# Designing a minibinder against a nematode glucosamine 6-phosphate N-acetyltransferase

The surface this binder covers has three parts: an exposed strand edge, a neighbouring helix that mixes small greasy side chains with lysines and arginines, and a loop at one end of the strand. It belongs to glucosamine 6-phosphate N-acetyltransferase from Strongyloidea.

Target sequence: MFNPELLTPEVVGQVQNGFLVRPLKISDYDNGFLDVLAQLTTVGEISREAFEERFRSMSMTRPLAYYVVVVEDLSNGRVVGAATLVIEWKFIHQAGCRGRVEDVVVDKEMRGRKMGALLNRILVALAKQILRS

Starting binder, 73 residues: GKKMYFDISVSFKPIDEDEDEDESITISFSFTTDEDDDDEEFDEELDKFLEYVFDKFDDKYKITLDFTISLEN

Here is the predicted structure of the unmutated complex.
């Protein structure tokens, strides 16, 4: 969804072995992204075409306003966590921004591993890095 | 150089309740840095707080993080 180089080691910090934090990929339609997201709220039936359209729409904002991050389980390639950073670019606060971390979900079987806190911390650090650049 | 202004709010809304029926609980936290070193201490305290919050509450609450960030030239 966004340039993965923005997820520097400083932004990501320590991640439990066997897991990878990365931007959402368009192929994650097939890797359980929507199944994990459905554990948080109603997702409904989303076709591949609708998913790809939304993915492209979010990834083509200028300046980029949507950063969807996932946790991949490297043992099976499936998405086991997700979170969204939404940036509202502002004139107030010396042309600052308002950020919201929302749609934070961790697969039910992965709870207790601090992935939700990890995702929130990563997205705050990402917002700080984006504003500094 | 660079100075960062940072306000953060954490909102808790029960997962199984109507959106408008139960009150959400909001905890607000403000941080401003005039020095480069304050970011590391803030990041550590935020990380500890978020670990506690998600360890205790993520089964029962939708947790929303809302923040304002600006960088003074």
């Amino acid at each position: 969804m966004f340039n993965p180089e923005l997820l520097t080691p400083e932004v990501v910090g320590q991640v439990q072995n066997g897991f990878l934090v990365r931007p959402l990929k368009i192929s994650d339609y097939d890797n359980g992204f929507l199944d994990v997201l459905a554990q948080l709220t109603t997702v409904g039936e989303i076709s591949r075409e609708a998913f790809e359209e939304r993915f492209r729409s979010m990834s083509m904002t200028r300046p980029l306003a949507y950063y969807v991050v996932v946790v991949e389980d490297l043992s099976n390639g499936r998405v086991v966590g997700a979170a969204t950073l939404v940036i509202e670019w502002k004139f107030i606060h010396q042309a600052g921004c308002r950020g919201r971390v929302e749609d934070v979900v961790v697969d039910k079987e992965m709870r207790g591993r601090k992935m939700g806190a990890l995702l929130n911390r990563i997205l705050v650090a990402l917002a700080k890095q984006i504003l500094r650049s | 150089g660079k100075k960062m202004y940072f306000d953060i709010s954490v909102s808790f809304k029960p997962i199984d309740e109507d959106e408008d029926e139960d009150e959400s609980i909001t905890i607000s936290f403000s941080f401003t840095t005039d020095e480069d070193d304050d970011d590391e201490e803030f990041d550590e305290e935020l990380d500890k707080f978020l670990e506690y919050v998600f360890d205790k509450f993520d089964d029962k609450y939708k947790i929303t993080l809302d923040f304002t960030i600006s960088l003074e030239n």

The binder lays its helix against the target's helix and pairs its third strand with the target's Cys97 to Val101, ending near the loop at His93 and Gln94. All structures and outcomes here are computed by a model, not measured in an assay. Each candidate makes changes to the binder and is compared with the baseline, the best design so far.

## The strand edge and the helix beside it

The first candidate changes glutamate 51 to leucine, aspartate 55 to lysine, leucine 65 to glycine and phenylalanine 67 to glutamine. The two acids meet the target's Lys114, while Leu65 and Phe67 pair with its strand and pack against its helix. Predicted affinity is lower, and no reliable pose emerges. Stripping hydrophobic bulk from the strand and facing lysine with lysine could both contribute.

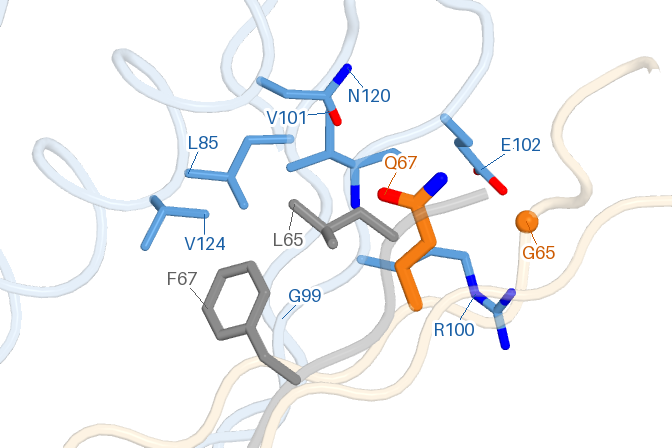
Phenylalanine 67 to glutamine and leucine 65 to glycine, overlaid on the earlier pose near target Leu85, Val101 and Val124, with old side chains gray, new ones orange and target residues blue. The close-ups each come from a single predicted structure, whose polar contacts are dashed; only those that persist from model to model count as bonds in the text.

Next come phenylalanine 54 to tyrosine and isoleucine 69 to serine. Phe54 rests on target Val104, Gly116, Ala117 and Asn120, and Ile69 on Lys128 and Leu131. Computed binding is about the same, so neither is kept. Tyr54 leaves Val104 but hydrogen bonds to Asn120, while Ser69 retains only the backbone bond to Cys97. A gain and a loss may be cancelling.

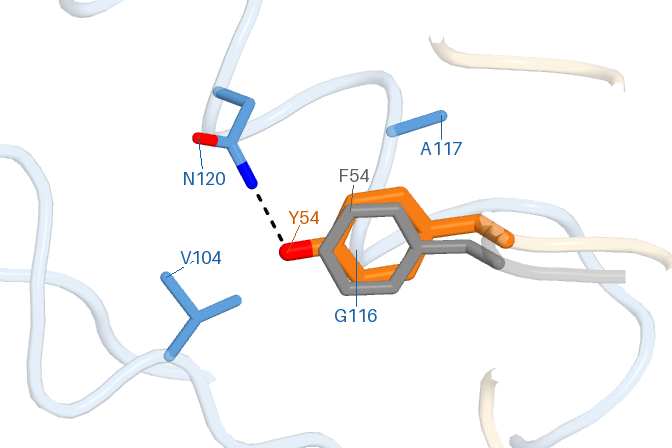
Phenylalanine 54 to tyrosine, beside target Val104, Gly116, Ala117 and Asn120.

Another candidate combines leucine 50 to lysine, phenylalanine 54 to lysine, leucine 65 to phenylalanine and aspartate 66 to arginine. The three hydrophobic residues surround the target's Asn120, and Asp66 forms salt bridges with its Arg98 and Arg100. This design scores below the baseline, with no dependable placement. Adding positive charges against an already basic surface is a likely cause.

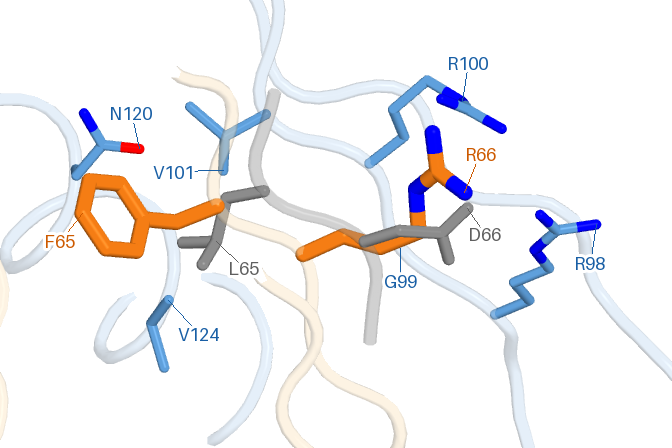
Aspartate 66 to arginine and leucine 65 to phenylalanine, overlaid on the earlier pose by target Arg98, Arg100 and Val101.

At the strand's far end, isoleucine 69 goes to histidine, leucine 71 to methionine and glutamate 72 to glutamine. The first two cover the target's Leu131, and Glu72 touches Gln94. Predicted affinity holds level, and the baseline stands. His69 still reaches Leu131, but the pose shifts, leaving Met71 and Gln72 only grazing the target's loop. Binder Asp47 loses its salt bridge to Arg121 as Asp43 gains one to Arg132, perhaps an even trade.

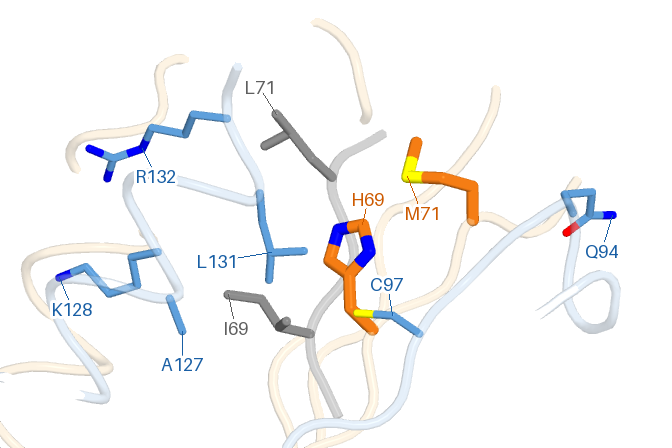
Isoleucine 69 to histidine and leucine 71 to methionine, near target Gln94, Cys97, Leu131 and Arg132.

What about phenylalanine 54 to glutamine with leucine 71 to aspartate? These sit at opposite ends of the target's helix, over Gly116 and Ala117 and over Leu131 and Arg132. The result is expected to be a weaker binder, and its pose is uncertain. Losing hydrophobic cover at both ends probably costs more than polar groups can recover.

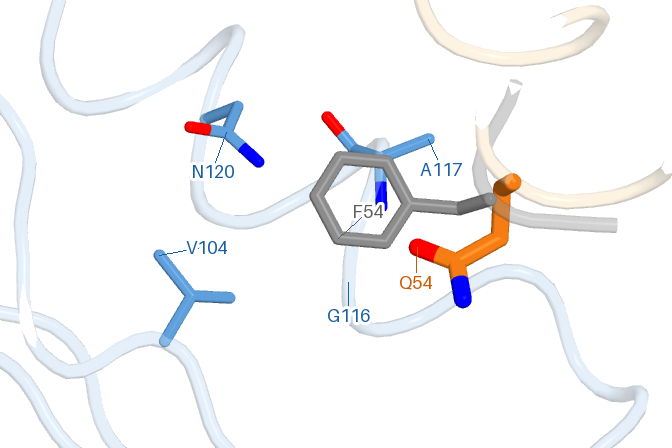
Phenylalanine 54 to glutamine, with target Val104, Gly116, Ala117 and Asn120.

Threonine 64 to glutamate is then paired with phenylalanine 67 to histidine. Thr64 only brushes the target's Arg100 and Val101, whereas Phe67 sits among Leu85, Gly99, Val124 and Ala127. Computed binding goes down, and the model cannot place the binder with confidence. The smaller, more polar histidine ring may suit that greasy hollow poorly, though the glutamate could share the blame.

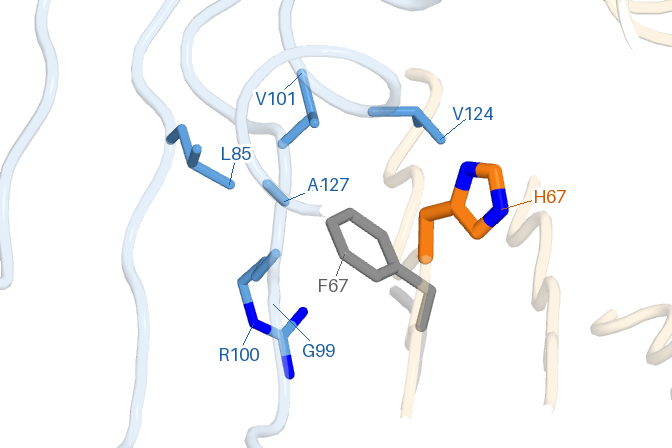
Phenylalanine 67 to histidine, overlaid on the earlier pose among target Leu85, Gly99, Val124 and Ala127.

## Around the target's Asn120 and Arg121

On the binder's helix, aspartate 43 to tyrosine accompanies phenylalanine 54 to tyrosine. Asp43 forms a salt bridge with the target's Lys128, and Phe54 covers the area by Gly116 and Ala117. The pair is predicted to bind more tightly and becomes the baseline. Tyr43 spreads over Glu10, Arg121 and Ala125, and Tyr54 again hydrogen bonds to Asn120. Tyrosine plausibly suits these mixed surfaces by offering both a flat ring and a polar tip, but neither change is tested alone.

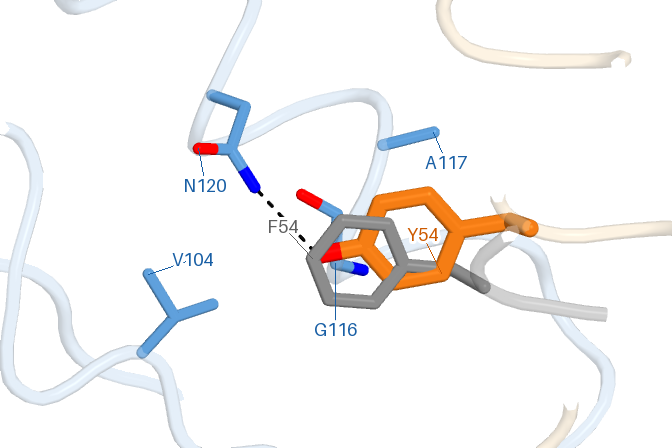
Phenylalanine 54 to tyrosine, facing target Gly116, Ala117 and Asn120.

Leucine 65 to glutamine comes next, by itself. Leu65 makes a backbone bond to the target's Val101 and packs against Val101, Asn120 and Val124. Predicted affinity is lower. Gln65 hydrogen bonds to Asn120 but loses the backbone bond and the contacts with both valines. In this setting, the polar bond apparently does not repay the lost packing.

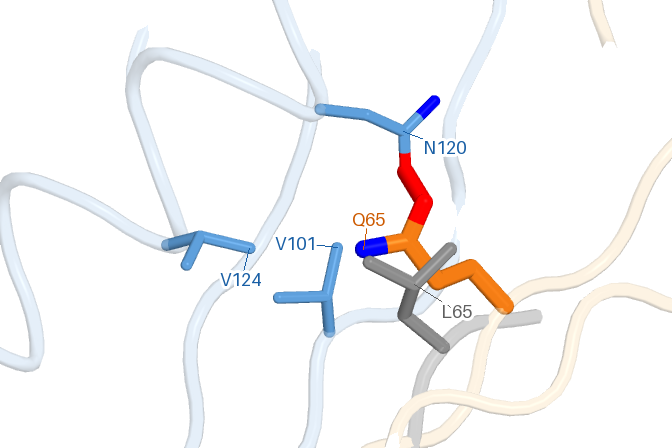
Leucine 65 to glutamine, with target Val101, Asn120 and Val124.

## Beside the target's His93 loop

Threonine 68 to arginine alters a strand residue that leans on the target's His93 and Arg98. The candidate scores level with the baseline and is set aside. Arg68 makes only glancing contact with His93, Cys97 and Arg98, suggesting that this side chain contributes little here.

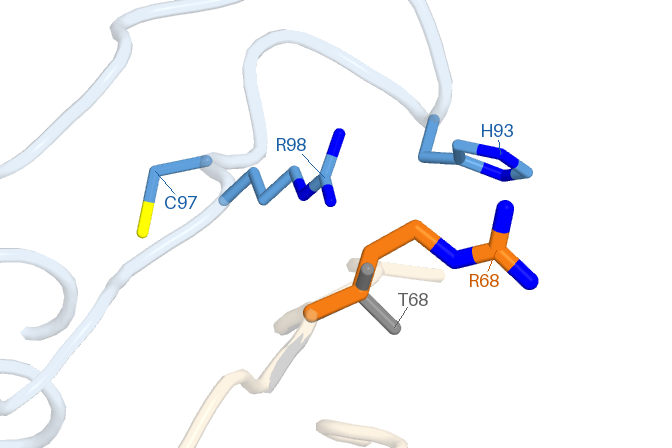
Threonine 68 to arginine, near target His93, Cys97 and Arg98.

Threonine 68 to aspartate follows, together with methionine 4 to leucine, isoleucine 15 to lysine and glutamate 72 to threonine. Thr68 has the same partners as before, Met4 touches target Leu131 and Arg132, Ile15 has no lasting contact, and Glu72 skims Gln94. Computed binding goes up, and all four are carried forward.

Leu4 now packs against Lys128 and Thr72 against Gln94, while binder Tyr5 reaches His93 and Asp37 gains a salt bridge to Lys128. Asp68 hardly touches the target, although its charge should suit nearby Arg98. The gain cannot be assigned to any one change.

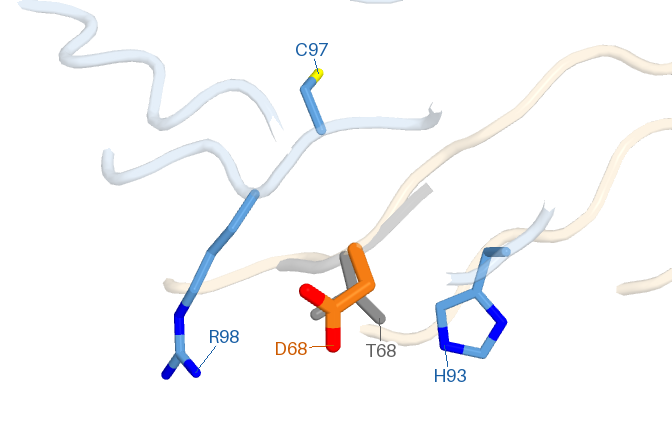
Threonine 68 to aspartate, near target His93, Cys97 and Arg98.

## The paired strands and the target's helix tip

Aspartate 39 to serine is tried with leucine 65 to glutamine. Asp39 forms salt bridges with the target's Lys128 and Arg132, despite lying near the like-charged Glu10, and Leu65 packs on Val101 and Asn120. Predicted affinity is much lower. Ser39 makes no persistent contact, and Gln65 loses the backbone bond to Val101, only grazing that residue, Leu40 and Val104. The interface appears to loosen in two places.

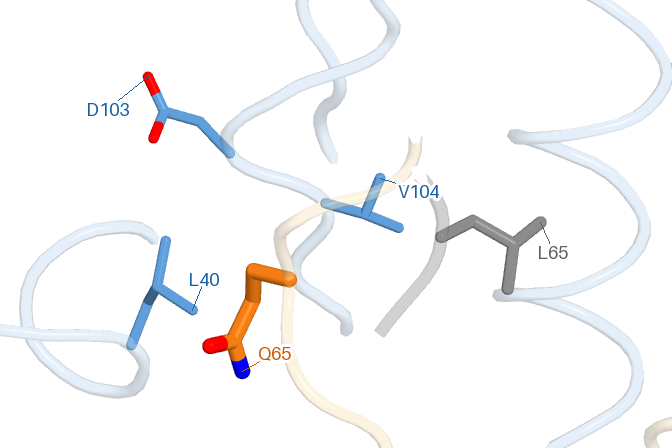
Leucine 65 to glutamine, with the old binder overlaid on the new pose near target Leu40, Asp103 and Val104.

Along the paired strand, leucine 65 goes to glycine, phenylalanine 67 to tyrosine and serine 70 to glutamate. Leu65 lies against the target's Val101, Phe67 fills the hollow by Leu85, and Ser70 hydrogen bonds to the backbone of His93. The design scores far below the baseline and has no trustworthy pose. Glycine tends to destabilise strands, and a hydroxyl may be unwelcome in the hollow, but these effects cannot be separated.

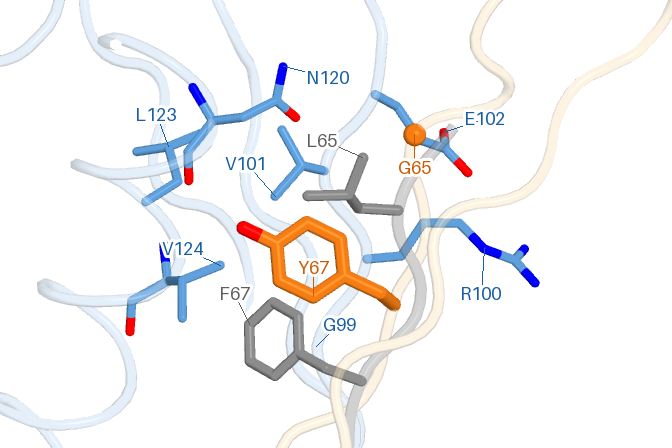
Phenylalanine 67 to tyrosine and leucine 65 to glycine, overlaid on the earlier pose by target Gly99, Val101, Leu123 and Val124.

The next set is tyrosine 5 to phenylalanine, phenylalanine 42 to tyrosine, tyrosine 54 to arginine and leucine 71 to phenylalanine. Tyr5 touches the target's His93, Phe42 its Lys128, Tyr54 the patch around Asn120, and Leu71 the helix tip at Leu131 and Arg132. This is expected to be a far weaker binder, and no convincing pose appears. Arg54 is a suspect, since lysine and glutamine there also belong to lower-scoring candidates, though always alongside other changes.

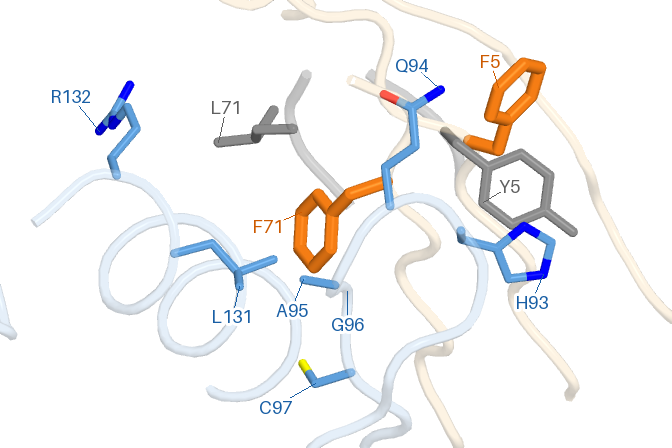
Leucine 71 to phenylalanine and tyrosine 5 to phenylalanine, overlaid on the earlier pose near target His93, Gln94, Leu131 and Arg132.

Isoleucine 69 to methionine replaces a residue that bonds to the backbone of target Cys97 and packs against Lys128 and Leu131. Computed binding is essentially unchanged, and the baseline stays. Met69 preserves those contacts and adds Ala127. One hydrophobic side chain seems to serve about as well as the other.

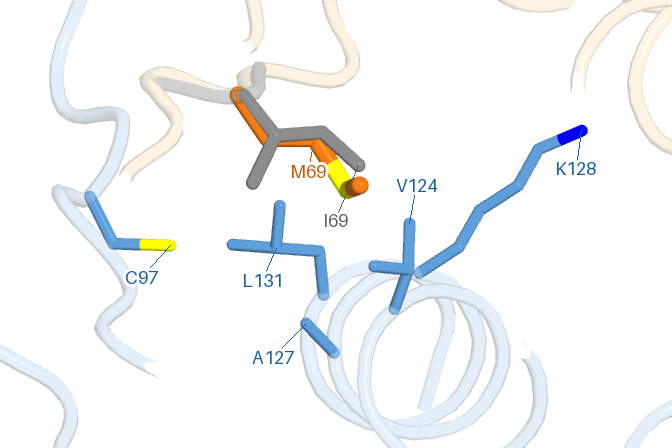
Isoleucine 69 to methionine, among target Cys97, Ala127, Lys128 and Leu131.

## The binder's sheet and its neighbours

Isoleucine 8 to serine falls in the binder's first strand, at a residue with no stable target contact. Predicted affinity is higher, so serine joins the baseline. Ser8 does not reach the target either, but binder Phe42 now meets Val124, Leu50 meets Ala117, and Asn73 makes a backbone hydrogen bond to Gln94, while Ser70 loses its bond to His93. The binder may be settling differently, but contacts at position 8 do not explain the gain.

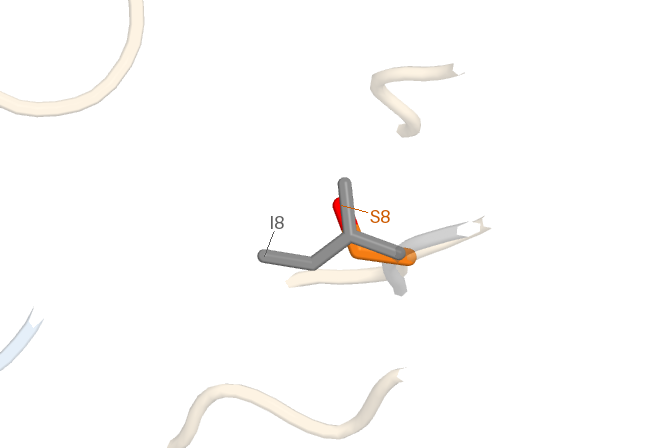
Isoleucine 8 to serine, with no target residue close enough to be drawn.

Aspartate 39 to serine and leucine 65 to glutamine return, now with aspartate 58 to methionine. Asp39 bridges to the target's Lys128 and Arg132, Leu65 packs on Val101 and Asn120, and Asp58 sits in a loop without a regular partner. Computed binding drops sharply. Met58 finds target Val104, Val105, Val106 and Gly116, and Gln65 bonds to both Asn120 and the Val101 backbone. These additions apparently cannot offset the lost salt bridges and leucine packing.

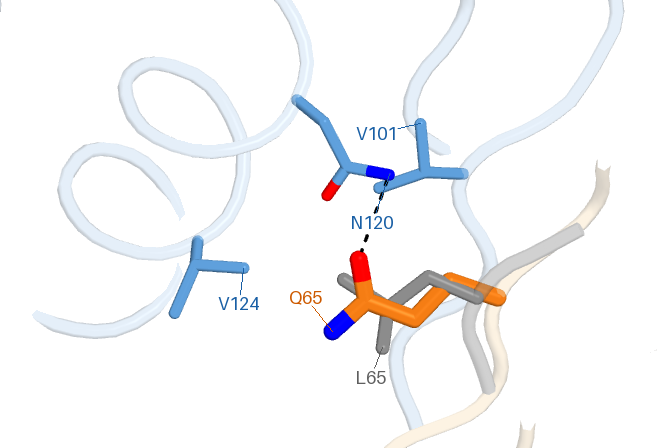
Leucine 65 to glutamine, beside target Val101, Asn120 and Val124.

Another candidate carries phenylalanine 6 to glutamate, aspartate 66 to threonine, isoleucine 69 to phenylalanine and asparagine 73 to aspartate. Phe6 touches the target's Val124, Asp66 its Arg98 and Arg100, Ile69 its Lys128 and Leu131, and Asn73 its Gln94. It is predicted to bind much more weakly. Phe69 packs against Cys97, Ala127 and Leu131, but Glu6 loses touch, Thr66 cannot form the salt bridge, and Asp73 loses the hydrogen bond. Glutamate in place of a strand's aromatic residue may also unsettle the binder's fold.

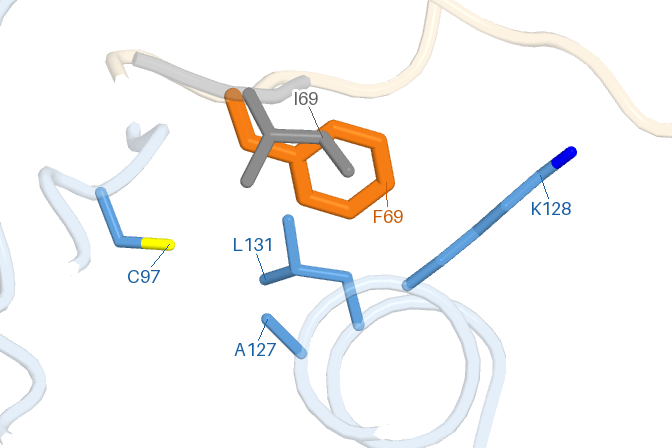
Isoleucine 69 to phenylalanine, with target Cys97, Ala127, Lys128 and Leu131.

Leucine 65 to glutamine is tested alone on the present baseline, where the leucine still packs on target Val101 and Asn120. Predicted affinity is far lower. Gln65 keeps the backbone pairing and hydrogen bonds to Asn120, but the packing goes, as do binder Asp39's salt bridge to Arg132 and Phe42's contact with Val124. The glutamine is therefore enough to cause a large drop here, and could account for much of the loss in the Ser39 candidates.

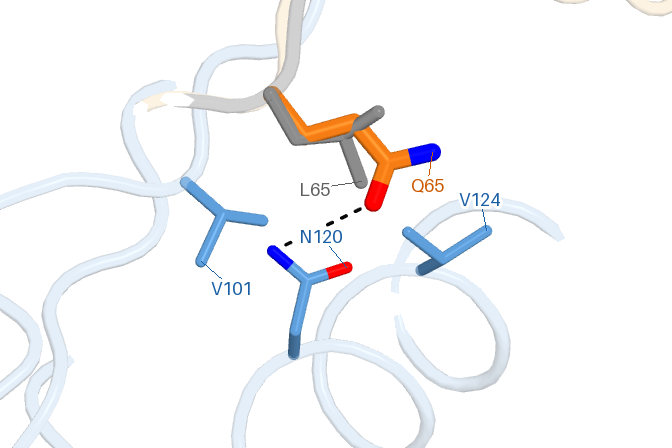
Leucine 65 to glutamine, facing target Val101, Asn120 and Val124.

Leucine 65 to glutamine then appears with lysine 62 to isoleucine and isoleucine 69 to methionine. Lys62 just brushes the target's Leu40, Leu65 rests on Val101 and Asn120, and Ile69 on Lys128 and Leu131. The candidate scores above the baseline, and all three changes are kept.

Ile62 packs against Leu40, Gln65 bonds to Val101 and Asn120, and Met69 extends to Ala127. Binder Tyr54 also gains packing on Val104 and Asn120. Hydrophobic support on either side may let the glutamine's hydrogen bond pay off. Ile62 is never tried alone, and Met69 alone is neutral on an earlier baseline, so the credit belongs to the combination.

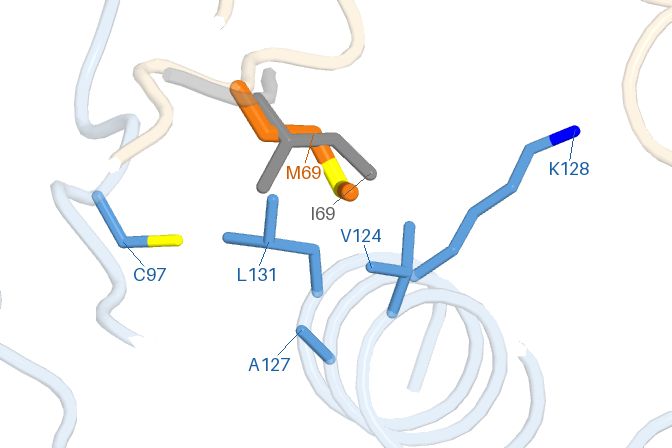
Isoleucine 69 to methionine, against target Cys97, Ala127, Lys128 and Leu131.

## The whole interface

That candidate is the best overall, with a confidently modelled interface and much higher predicted affinity than the starting binder. It carries Leu4, Ser8, Lys15, Tyr43, Tyr54, Ile62, Gln65, Asp68, Met69 and Thr72.

Final sequence: GKKLYFDSSVSFKPKDEDEDEDESITISFSFTTDEDDDDEEFYEELDKFLEYVYDKFDDKYIITQDFDMSLTN

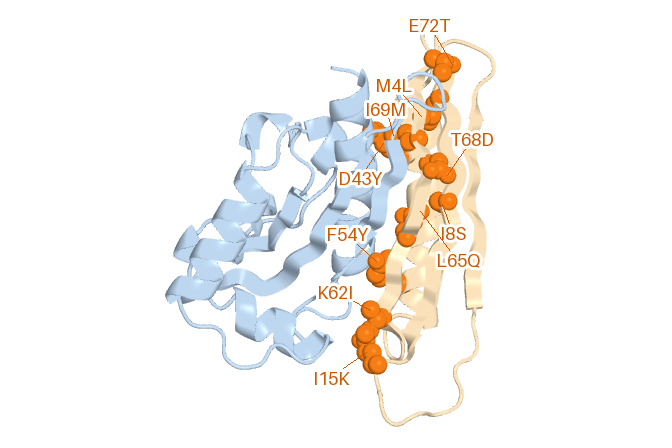
The final complex, with the target pale blue, the binder pale orange and side chains that differ from the start as orange spheres.

## What this target wants

The predictions favor a binder strand whose residues 65, 67 and 69 pair with the backbone of target Val101, Gly99 and Cys97. Phenylalanine at 67 fills the hollow by Leu85, Val124 and Ala127, and every candidate replacing it scores lower, though each has other changes too. Position 69 is more forgiving. At 65, leucine is the safer choice, and glutamine is favored only together with Ile62 and Met69.

Along the target's helix, the predictions favor hydrophobic cover from binder positions 6, 42, 46, 50 and 71, with tyrosines at 43 and 54. They also favor acids facing the target's basic residues: in the final model, binder Asp37 and Asp39 meet Lys128, Asp39 also meets Arg132, Asp47 meets Arg121, Asp66 meets Arg100 and Asp68 meets Arg98.

The changes to avoid, on evidence mostly from grouped changes, are positive charges at binder positions 50, 54 and 66, glycine at 65, and more polar replacements for Phe6 or Phe67. A new hydrogen bond that costs hydrophobic packing is not reliably rewarded, so it needs judging alongside its neighbours.